The target is a putative radical SAM superfamily protein from Arcicella.

Target sequence: MSNLFLYIQVRNHRNNITYNNESIDFVKKTKPSVIVYDIDNHSDNLTFHYANKLIKESEKVFVLLDVEEDSSLKQLMALLNNLLDKSDSLKLAIKGNNKQLEKVISILDYQKIKENTHEIDILETILREFL

Starting minibinder sequence: MKKELFEKALEIAAEFFELEEEALDIVINGEGYSPEEKAETFDDAQFFNGLFQVMLKYAKKYLQ

Co-folded model of the target and the binder:
């Protein structure tokens, strides 16, 4: 069983989805044994199905949530259920603010990325100590 | 620990349930709302119900 880094973008508009991702590149270069996958709340059903499969099959999962305020969580309901099922083997970081998402994940081991912190620093620690 | 997580999950579920009820009250009884605004508020109610069910499912694991 492999470990998973899952990057999730939650955006108001599809045009706000970014495709060049320093965090994904960093994990791929630093620890190639970790499975890396990215999704967004505008992804199609097949993409979500594969993400849920990876969550279920992986031993440990780290999720980086990159959220815009007021963005919709509707597409993420099944994913949230699967993440909650993984709770003992799951760590999360959230970048940005979303009141409803933060309520849901408040029962999990999560950390908030502050604006003055580079997410790469968190990834270095996660790759060393968790993944 | 299980009792605390169960109680916290139910507390969060109750908050989402209240948001759903407020949205449905607007749909049913709201004055000054357009049909389009009521349709959007109904979608909000369905969204809050979804989050309510997520938290209930999580809480149920601690009863078993």
């Amino acid at each position: 069983m492999s470990n998973l880094f899952l990057y999730i973008q939650v955006r108001n508009h599809r045009n706000n989805i970014t495709y060049n991702n320093e965090s994904i590149d960093f994990v791929k270069k630093t620890k190639p044994s970790v499975i890396v996958y990215d999704i967004d709340n505008h992804s199609d059903n097949l993409t979500f199905h594969y993400a849920n499969k990876l969550i279920k099959e992986s031993e440990k999962v780290f999720v980086l949530l990159d959220v815009e305020e007021d963005s919709s969580l509707k597409q993420l309901m099944a994913l949230l259920n699967n993440l909650l099922d993984k709770s003992d083997s799951l760590k999360l970081a959230i970048k940005g603010n979303n009141k409803q998402l933060e309520k849901v994940i408040s029962i999990l081991d999560y950390q908030k990325i502050k604006e003055n912190t580079h997410e790469i620093d968190i990834l270095e620690t996660i790759l060393r100590e968790f993944l | 620990m299980k009792k605390e997580l169960f109680e916290k999950a139910l507390e969060i579920a109750a908050e989402f349930f209240e948001l759903e009820e407020e949205a449905l009250d607007i749909v049913i009884n709201g004055e000054g709302y357009s049909p389009e605004e009521k349709a959007e508020t109904f979608d909000d109610a369905q969204f809050f119900n979804g989050l309510f069910q997520v938290m209930l499912k999580y809480a149920k694991k601690y009863l078993q």

All structures and outcomes here are computed predictions rather than measurements, and real binding may differ.

The first variant puts K57N into helix 2 of the binder, and predicted affinity rises. K57 only grazes target N81, whereas N57 forms a hydrogen bond with it. A short amide that can both donate and accept hydrogen bonds plausibly suits this neutral polar partner better than a long, charged lysine. This variant becomes the template, the best design so far, on which further substitutions are made and judged.

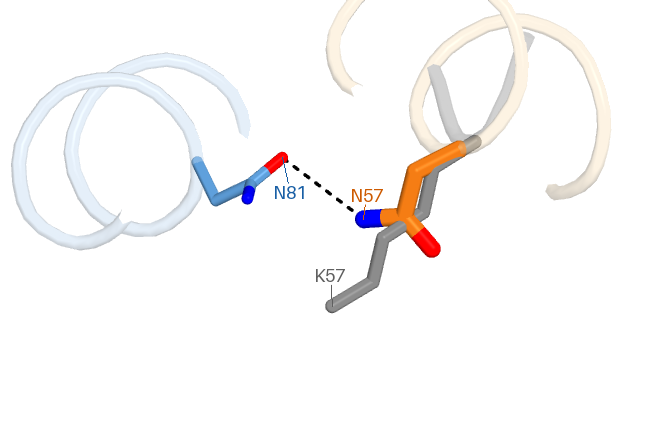
K57N beside target N81, with the old side chain in gray, the new one in orange and the target's residues in blue. These views use one predicted model apiece and draw its polar contacts as dashes; a bond that most other predictions lack is treated as absent in the text.

F47D, also in helix 2, comes out far behind in the prediction. F47 lies against target L73, K74 and M77, and with aspartate there the binder cannot be placed reliably on the target. Trading an aromatic ring for a charge beside nonpolar side chains may be costly, but there are no dependable new contacts to confirm this. The template is unchanged.

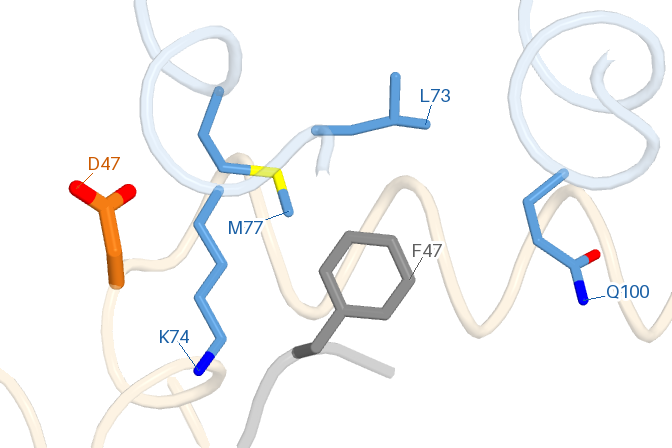
F47D laid onto the earlier design's pose, with target L73, K74, M77 and Q100.

D44K+F47D+F52A, all in helix 2, has a large positive predicted effect. D47 now hydrogen-bonds to the backbone of target L73 and K74 and still rests against L73. The target passes from a loop into a helix here, and backbone NH groups at the start of a helix are generally good partners for a carboxylate. Elsewhere, binder L5 gains contact with target I107, binder L51 with target L73, and binder V54 with target L80.

Binder positions 44 and 52 have no lasting contact with the target before or after. Yet F47D alone fares very poorly, so one or both of these substitutions must matter, perhaps by changing how the binder's helices sit. Aspartate at 47 evidently depends on its surroundings. All three substitutions join K57N in the template.

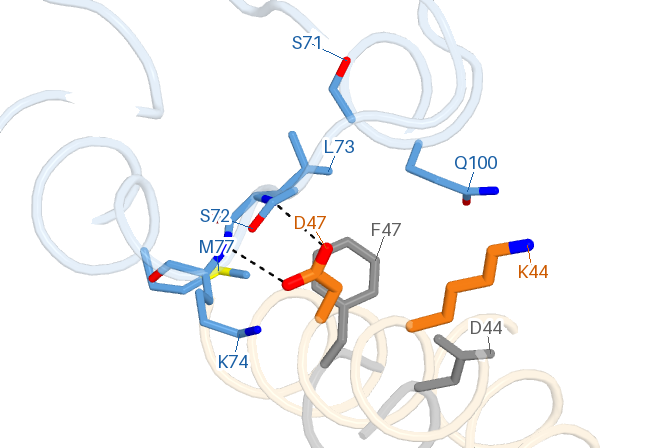
F47D and D44K with target S71, S72, L73, K74, M77 and Q100.

With L51F in helix 2, predicted affinity falls. L51 sits among target L73, M77 and Q100, and the phenylalanine keeps these neighbours while also reaching L80, L101 and V104. Binder D47 shifts its packing from target L73 to S72 and M77, and gains a hydrogen bond to S72. Touching more of the target need not mean a better fit, and the ring may be bulky enough to displace its neighbours. The template keeps L51.

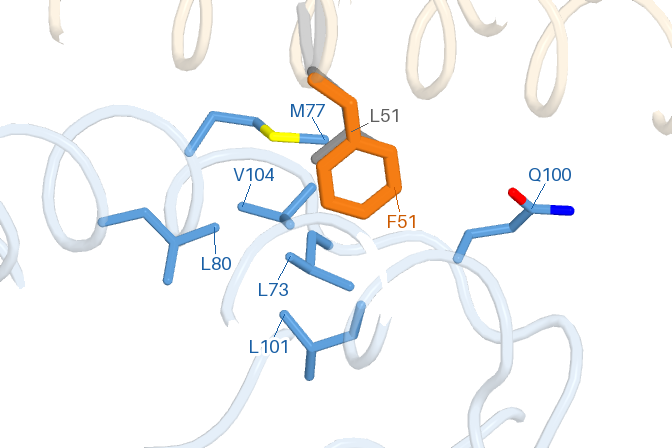
L51F among target L73, M77, L80, Q100, L101 and V104.

F16Q+V54I+Y58I lands far behind the template in the prediction. In helix 1, F16 covers target Q100, K103 and V104, while Q16 offers only a hydrogen bond to Q100. In helix 2, I54 adds target N81 to the valine's contacts with M77 and L80, and I58 holds target L84 but lacks the tyrosine's reach to I107. Binder I12 also loses target K103, and binder M55 loses target I107. Removing both aromatic rings probably thins the hydrophobic cover, although the three substitutions cannot be judged separately. None is kept.

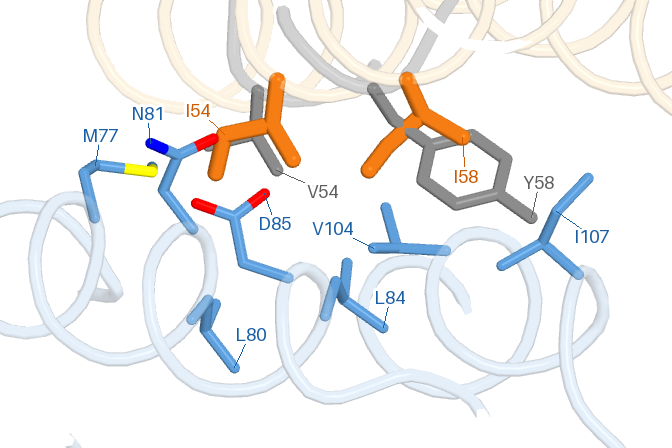
V54I and Y58I with target M77, L80, N81, L84, D85, V104 and I107.

For P35E+Q46K+Y62L, all in helix 2, the predicted effect is about neutral. Positions 35 and 62 make no consistent target contact in either form. Q46 leans on target K74, and K46 gives that up. The salt bridge from binder D43 to K74 also goes, as does the hydrogen bond from binder K61 to the backbone of target L84, while binder D47 gains contact with target M77. These losses seem to be either cheap or compensated. The template stays as it is.

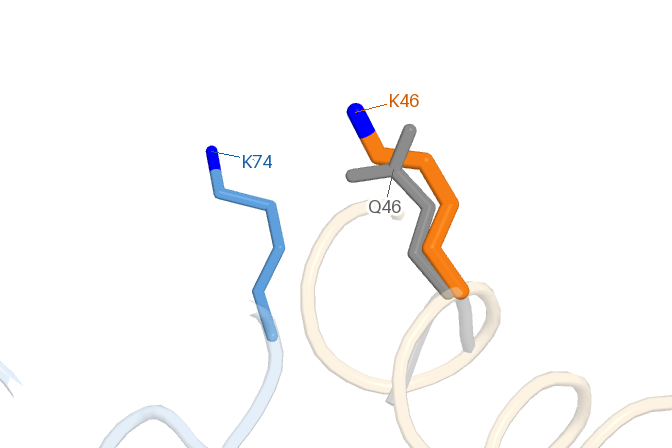
Q46K next to target K74.

N57V sends predicted affinity sharply down. In the current template, N57 only brushes target N81, and valine does the same, so the direct contact does not explain the drop. Nearby in helix 2, V54 trades target L80 for N81, and K61 loses its hydrogen bond to the backbone of target L84. A branched, nonpolar side chain may subtly alter how this stretch sits. N57 is retained.

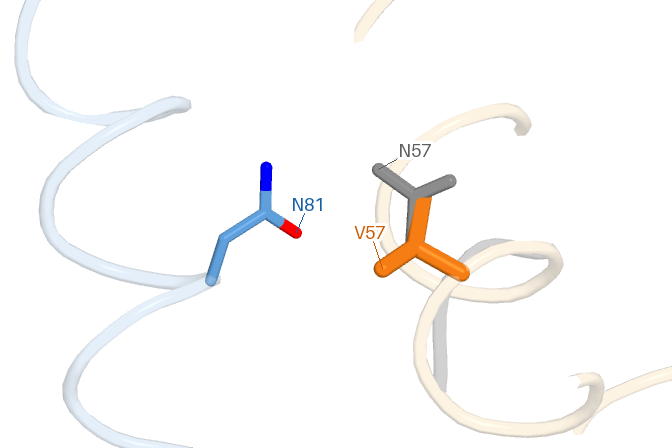
N57V next to target N81.

The predicted effect of D43Y, in helix 2, is strongly negative. D43 forms a salt bridge with target K74, which the tyrosine hardly reaches. Lost charge pairing may contribute, but the same bridge disappears in P35E+Q46K+Y62L with little consequence. The bulk of the ring or the removal of the negative charge itself may therefore also matter. D43 remains in the template.

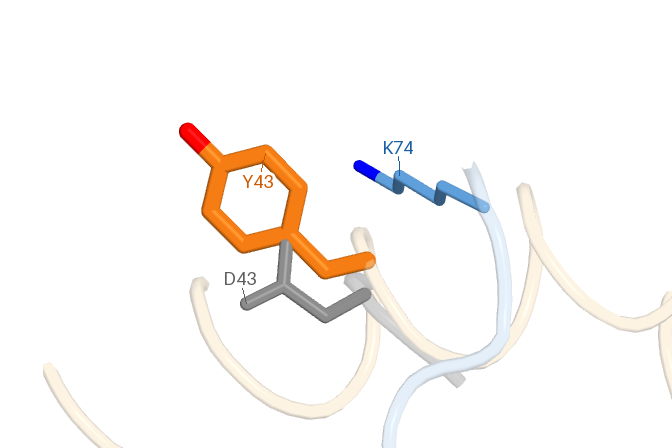
D43Y beside target K74.

V54D comes out far behind in the prediction. V54, in helix 2, nestles against target M77 and L80, and the aspartate variant yields no trustworthy bound arrangement. The likely cause is that a carboxylate would have to shed its water against side chains that offer no polar partner in return. The substitution is dropped.

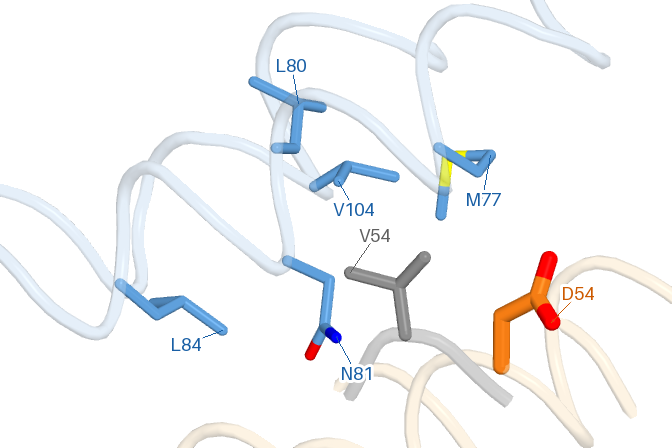
V54D with target M77, L80, N81, L84 and V104.

At the next position, M55I makes predicted affinity fall steeply. M55 spans target V104 and I107, but isoleucine touches only V104, and binder L5 loses its contact with I107 too. Both side chains are hydrophobic, which points to shape as the difference: methionine is long and flexible, while isoleucine branches close to the backbone. The template keeps M55.

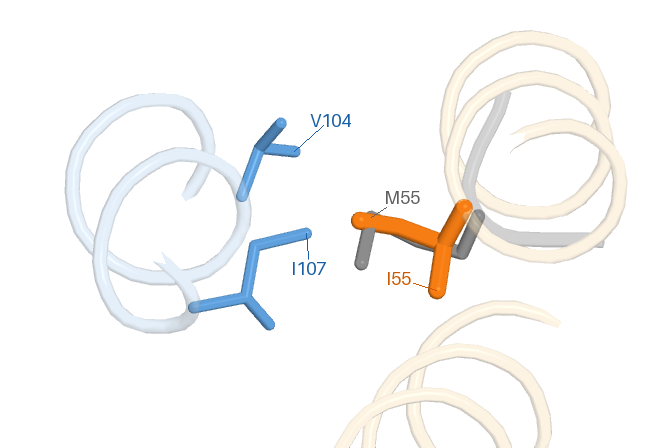
M55I facing target V104 and I107.

L5I+E15Q+D47W has a negative predicted effect. In helix 1, I5 loses the leucine's contact with target I107, and Q15 replaces the salt bridge to target K103 with a hydrogen bond. In helix 2, W47 lies across target S72, L73 and K74 without the aspartate's hydrogen bonds to the backbone. Each substitution gives up an interaction, and the broad tryptophan ring may repay part of the loss, but their shares are unknown. None is carried forward.

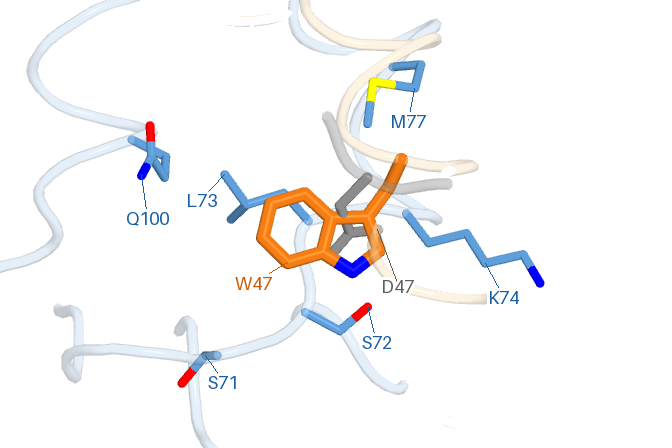
D47W with target S71, S72, L73, K74, M77 and Q100.

G50Q puts the design far behind in the prediction. G50, about one turn along helix 2 from D47, has only glancing contact with target M77. Glutamine presses against M77, while binder D47 moves from target L73 to M77 and loses its hydrogen bonds to the L73 and K74 backbone. Glycine is usually unfavorable in a helix, but here its lack of a side chain seems to allow a close approach. G50 stays.

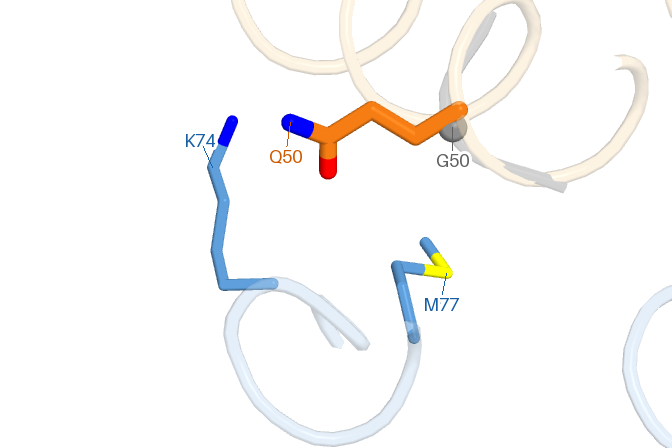
G50Q near target K74 and M77.

Predicted affinity falls with M55V. Like isoleucine, valine keeps target V104 and fails to reach I107, and this time binder K8 also loses contact with I107. Both results suggest that the length of methionine is useful. Valine costs less than isoleucine, a difference the contacts do not explain. The template is unchanged.

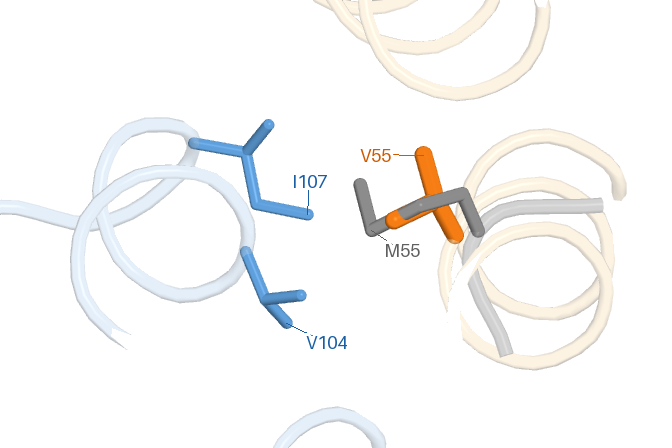
M55V facing target V104 and I107.

For K8E+I12Y+E15Q, all in helix 1, the predicted effect is large and negative. K8 lies along target S106 and I107 and hydrogen-bonds to the S106 backbone, whereas E8 retains only the I107 contact. Y12 touches target K103 as I12 does, and Q15 again reduces the salt bridge with K103 to a hydrogen bond. Helix 2 shifts too, with V54 losing target L80 and D47 gaining target S72 and M77. Glutamate cannot replace lysine as a donor to a backbone carbonyl, so weaker polar pairing is a reasonable explanation, though no substitution is isolated. All three are set aside.

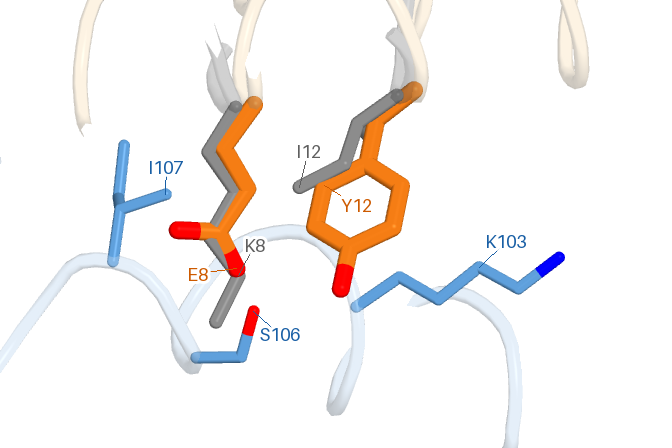
K8E and I12Y along target K103, S106 and I107.

G50Y brings a steep fall in predicted affinity. The tyrosine settles against target M77, which glycine scarcely meets. Binder D47 again shifts toward M77, losing its packing and backbone hydrogen bond with target L73, and binder D43 loses its salt bridge to target K74. As with glutamine, a large side chain here appears to wedge this part of helix 2 out of position. The template keeps its glycine.

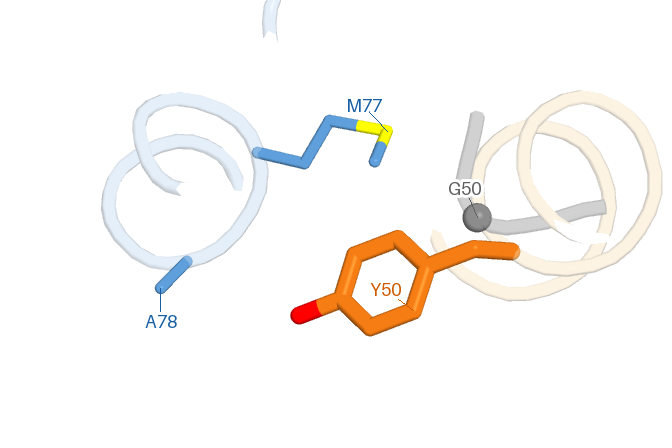
G50Y near target M77 and A78.

E18K+F48Y+G50Q finishes far behind in the prediction. Position 18 in helix 1 has no stable target contact with either residue, and Y48 in helix 2 rests on target Q100 just as F48 does. Q50 again meets target M77. Binder D47 gains target S72 and M77 but loses its packing on L73 and its hydrogen bond to the K74 backbone, and binder D43 loses its salt bridge. Since G50Q alone is strongly unfavorable, it is probably enough to explain the result. The variant is not adopted.

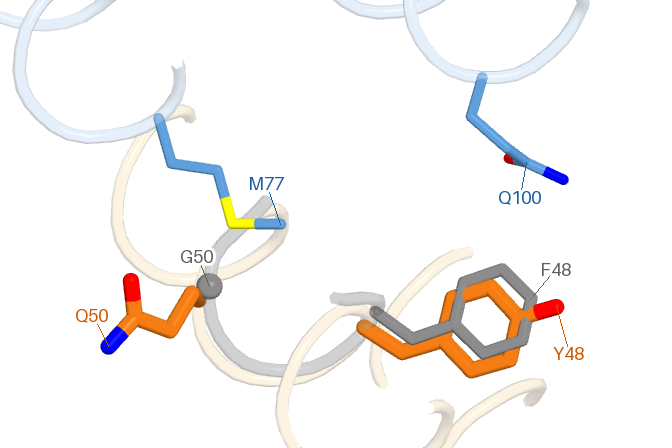
F48Y and G50Q with target M77 and Q100.

With L51D, the predicted effect is strongly negative. L51 fills the space between target L73, M77 and Q100, and with aspartate the prediction finds no convincing way to seat the binder. As at position 54, burying a charge against a largely nonpolar surface is the probable cost. L51 is retained.

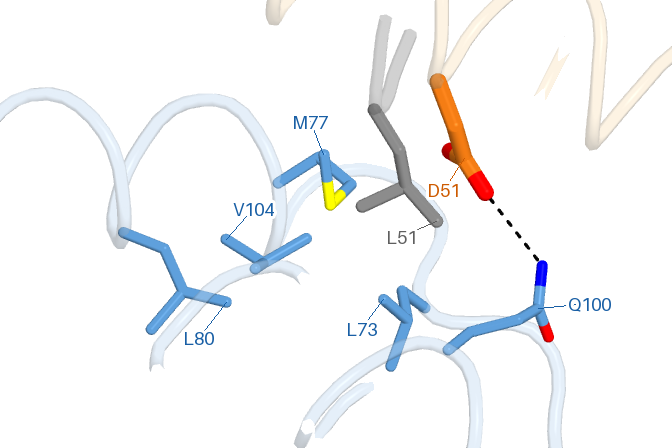
L51D with target L73, M77, L80, Q100 and V104.

The best design overall is the starting sequence with D44K+F47D+F52A+K57N, and it comes out far ahead of the start, with a confidently predicted interface.

Final sequence: MKKELFEKALEIAAEFFELEEEALDIVINGEGYSPEEKAETFDKAQDFNGLAQVMLNYAKKYLQ

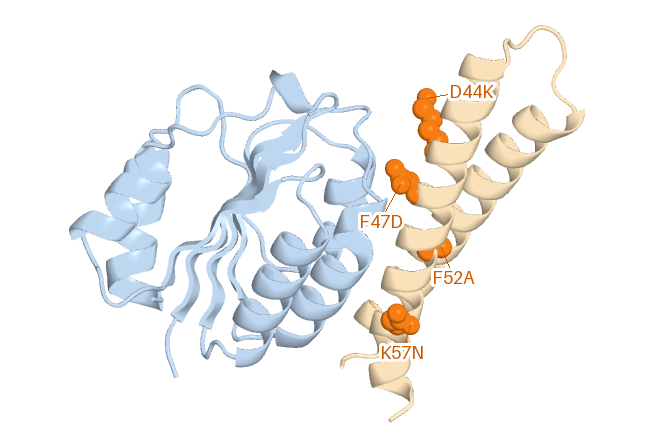
The final complex, with the target in pale blue, the binder in pale orange and the side chains that differ from the start as orange spheres.

Against this target, the predictions favor a hydrophobic face shaped to fit target L73, M77, L80, L84, V104 and I107. Binder L51, V54, M55 and Y58 supply it from helix 2, joined by L5 and F16 from helix 1, with F48 resting on target Q100. Leucine is preferred to phenylalanine at 51, and long, flexible methionine to isoleucine or valine at 55. Aromatic rings at 16 and 58 look useful, though they are only changed together.

Around that face, the predictions favor matched polar groups. Binder D47 meets the backbone of target L73 and K74, an arrangement that appears with K44 and A52 but not with F47D alone. Aspartate is preferred to tyrosine at 43, facing target K74, and asparagine to lysine or valine at 57, near target N81. Binder K8 pairs with the backbone of target S106, binder E15 with target K103, and binder K61 with target D85, although none of these is tested on its own.

The changes to avoid, going by the predictions, are aspartate at binder positions 51 or 54, side chains that branch near the backbone at 55 or 57, and a large residue in place of G50. Extra bulk at 50 or 51 adds contact with the target yet lowers predicted affinity, probably because it disturbs the fit of the neighbouring residues.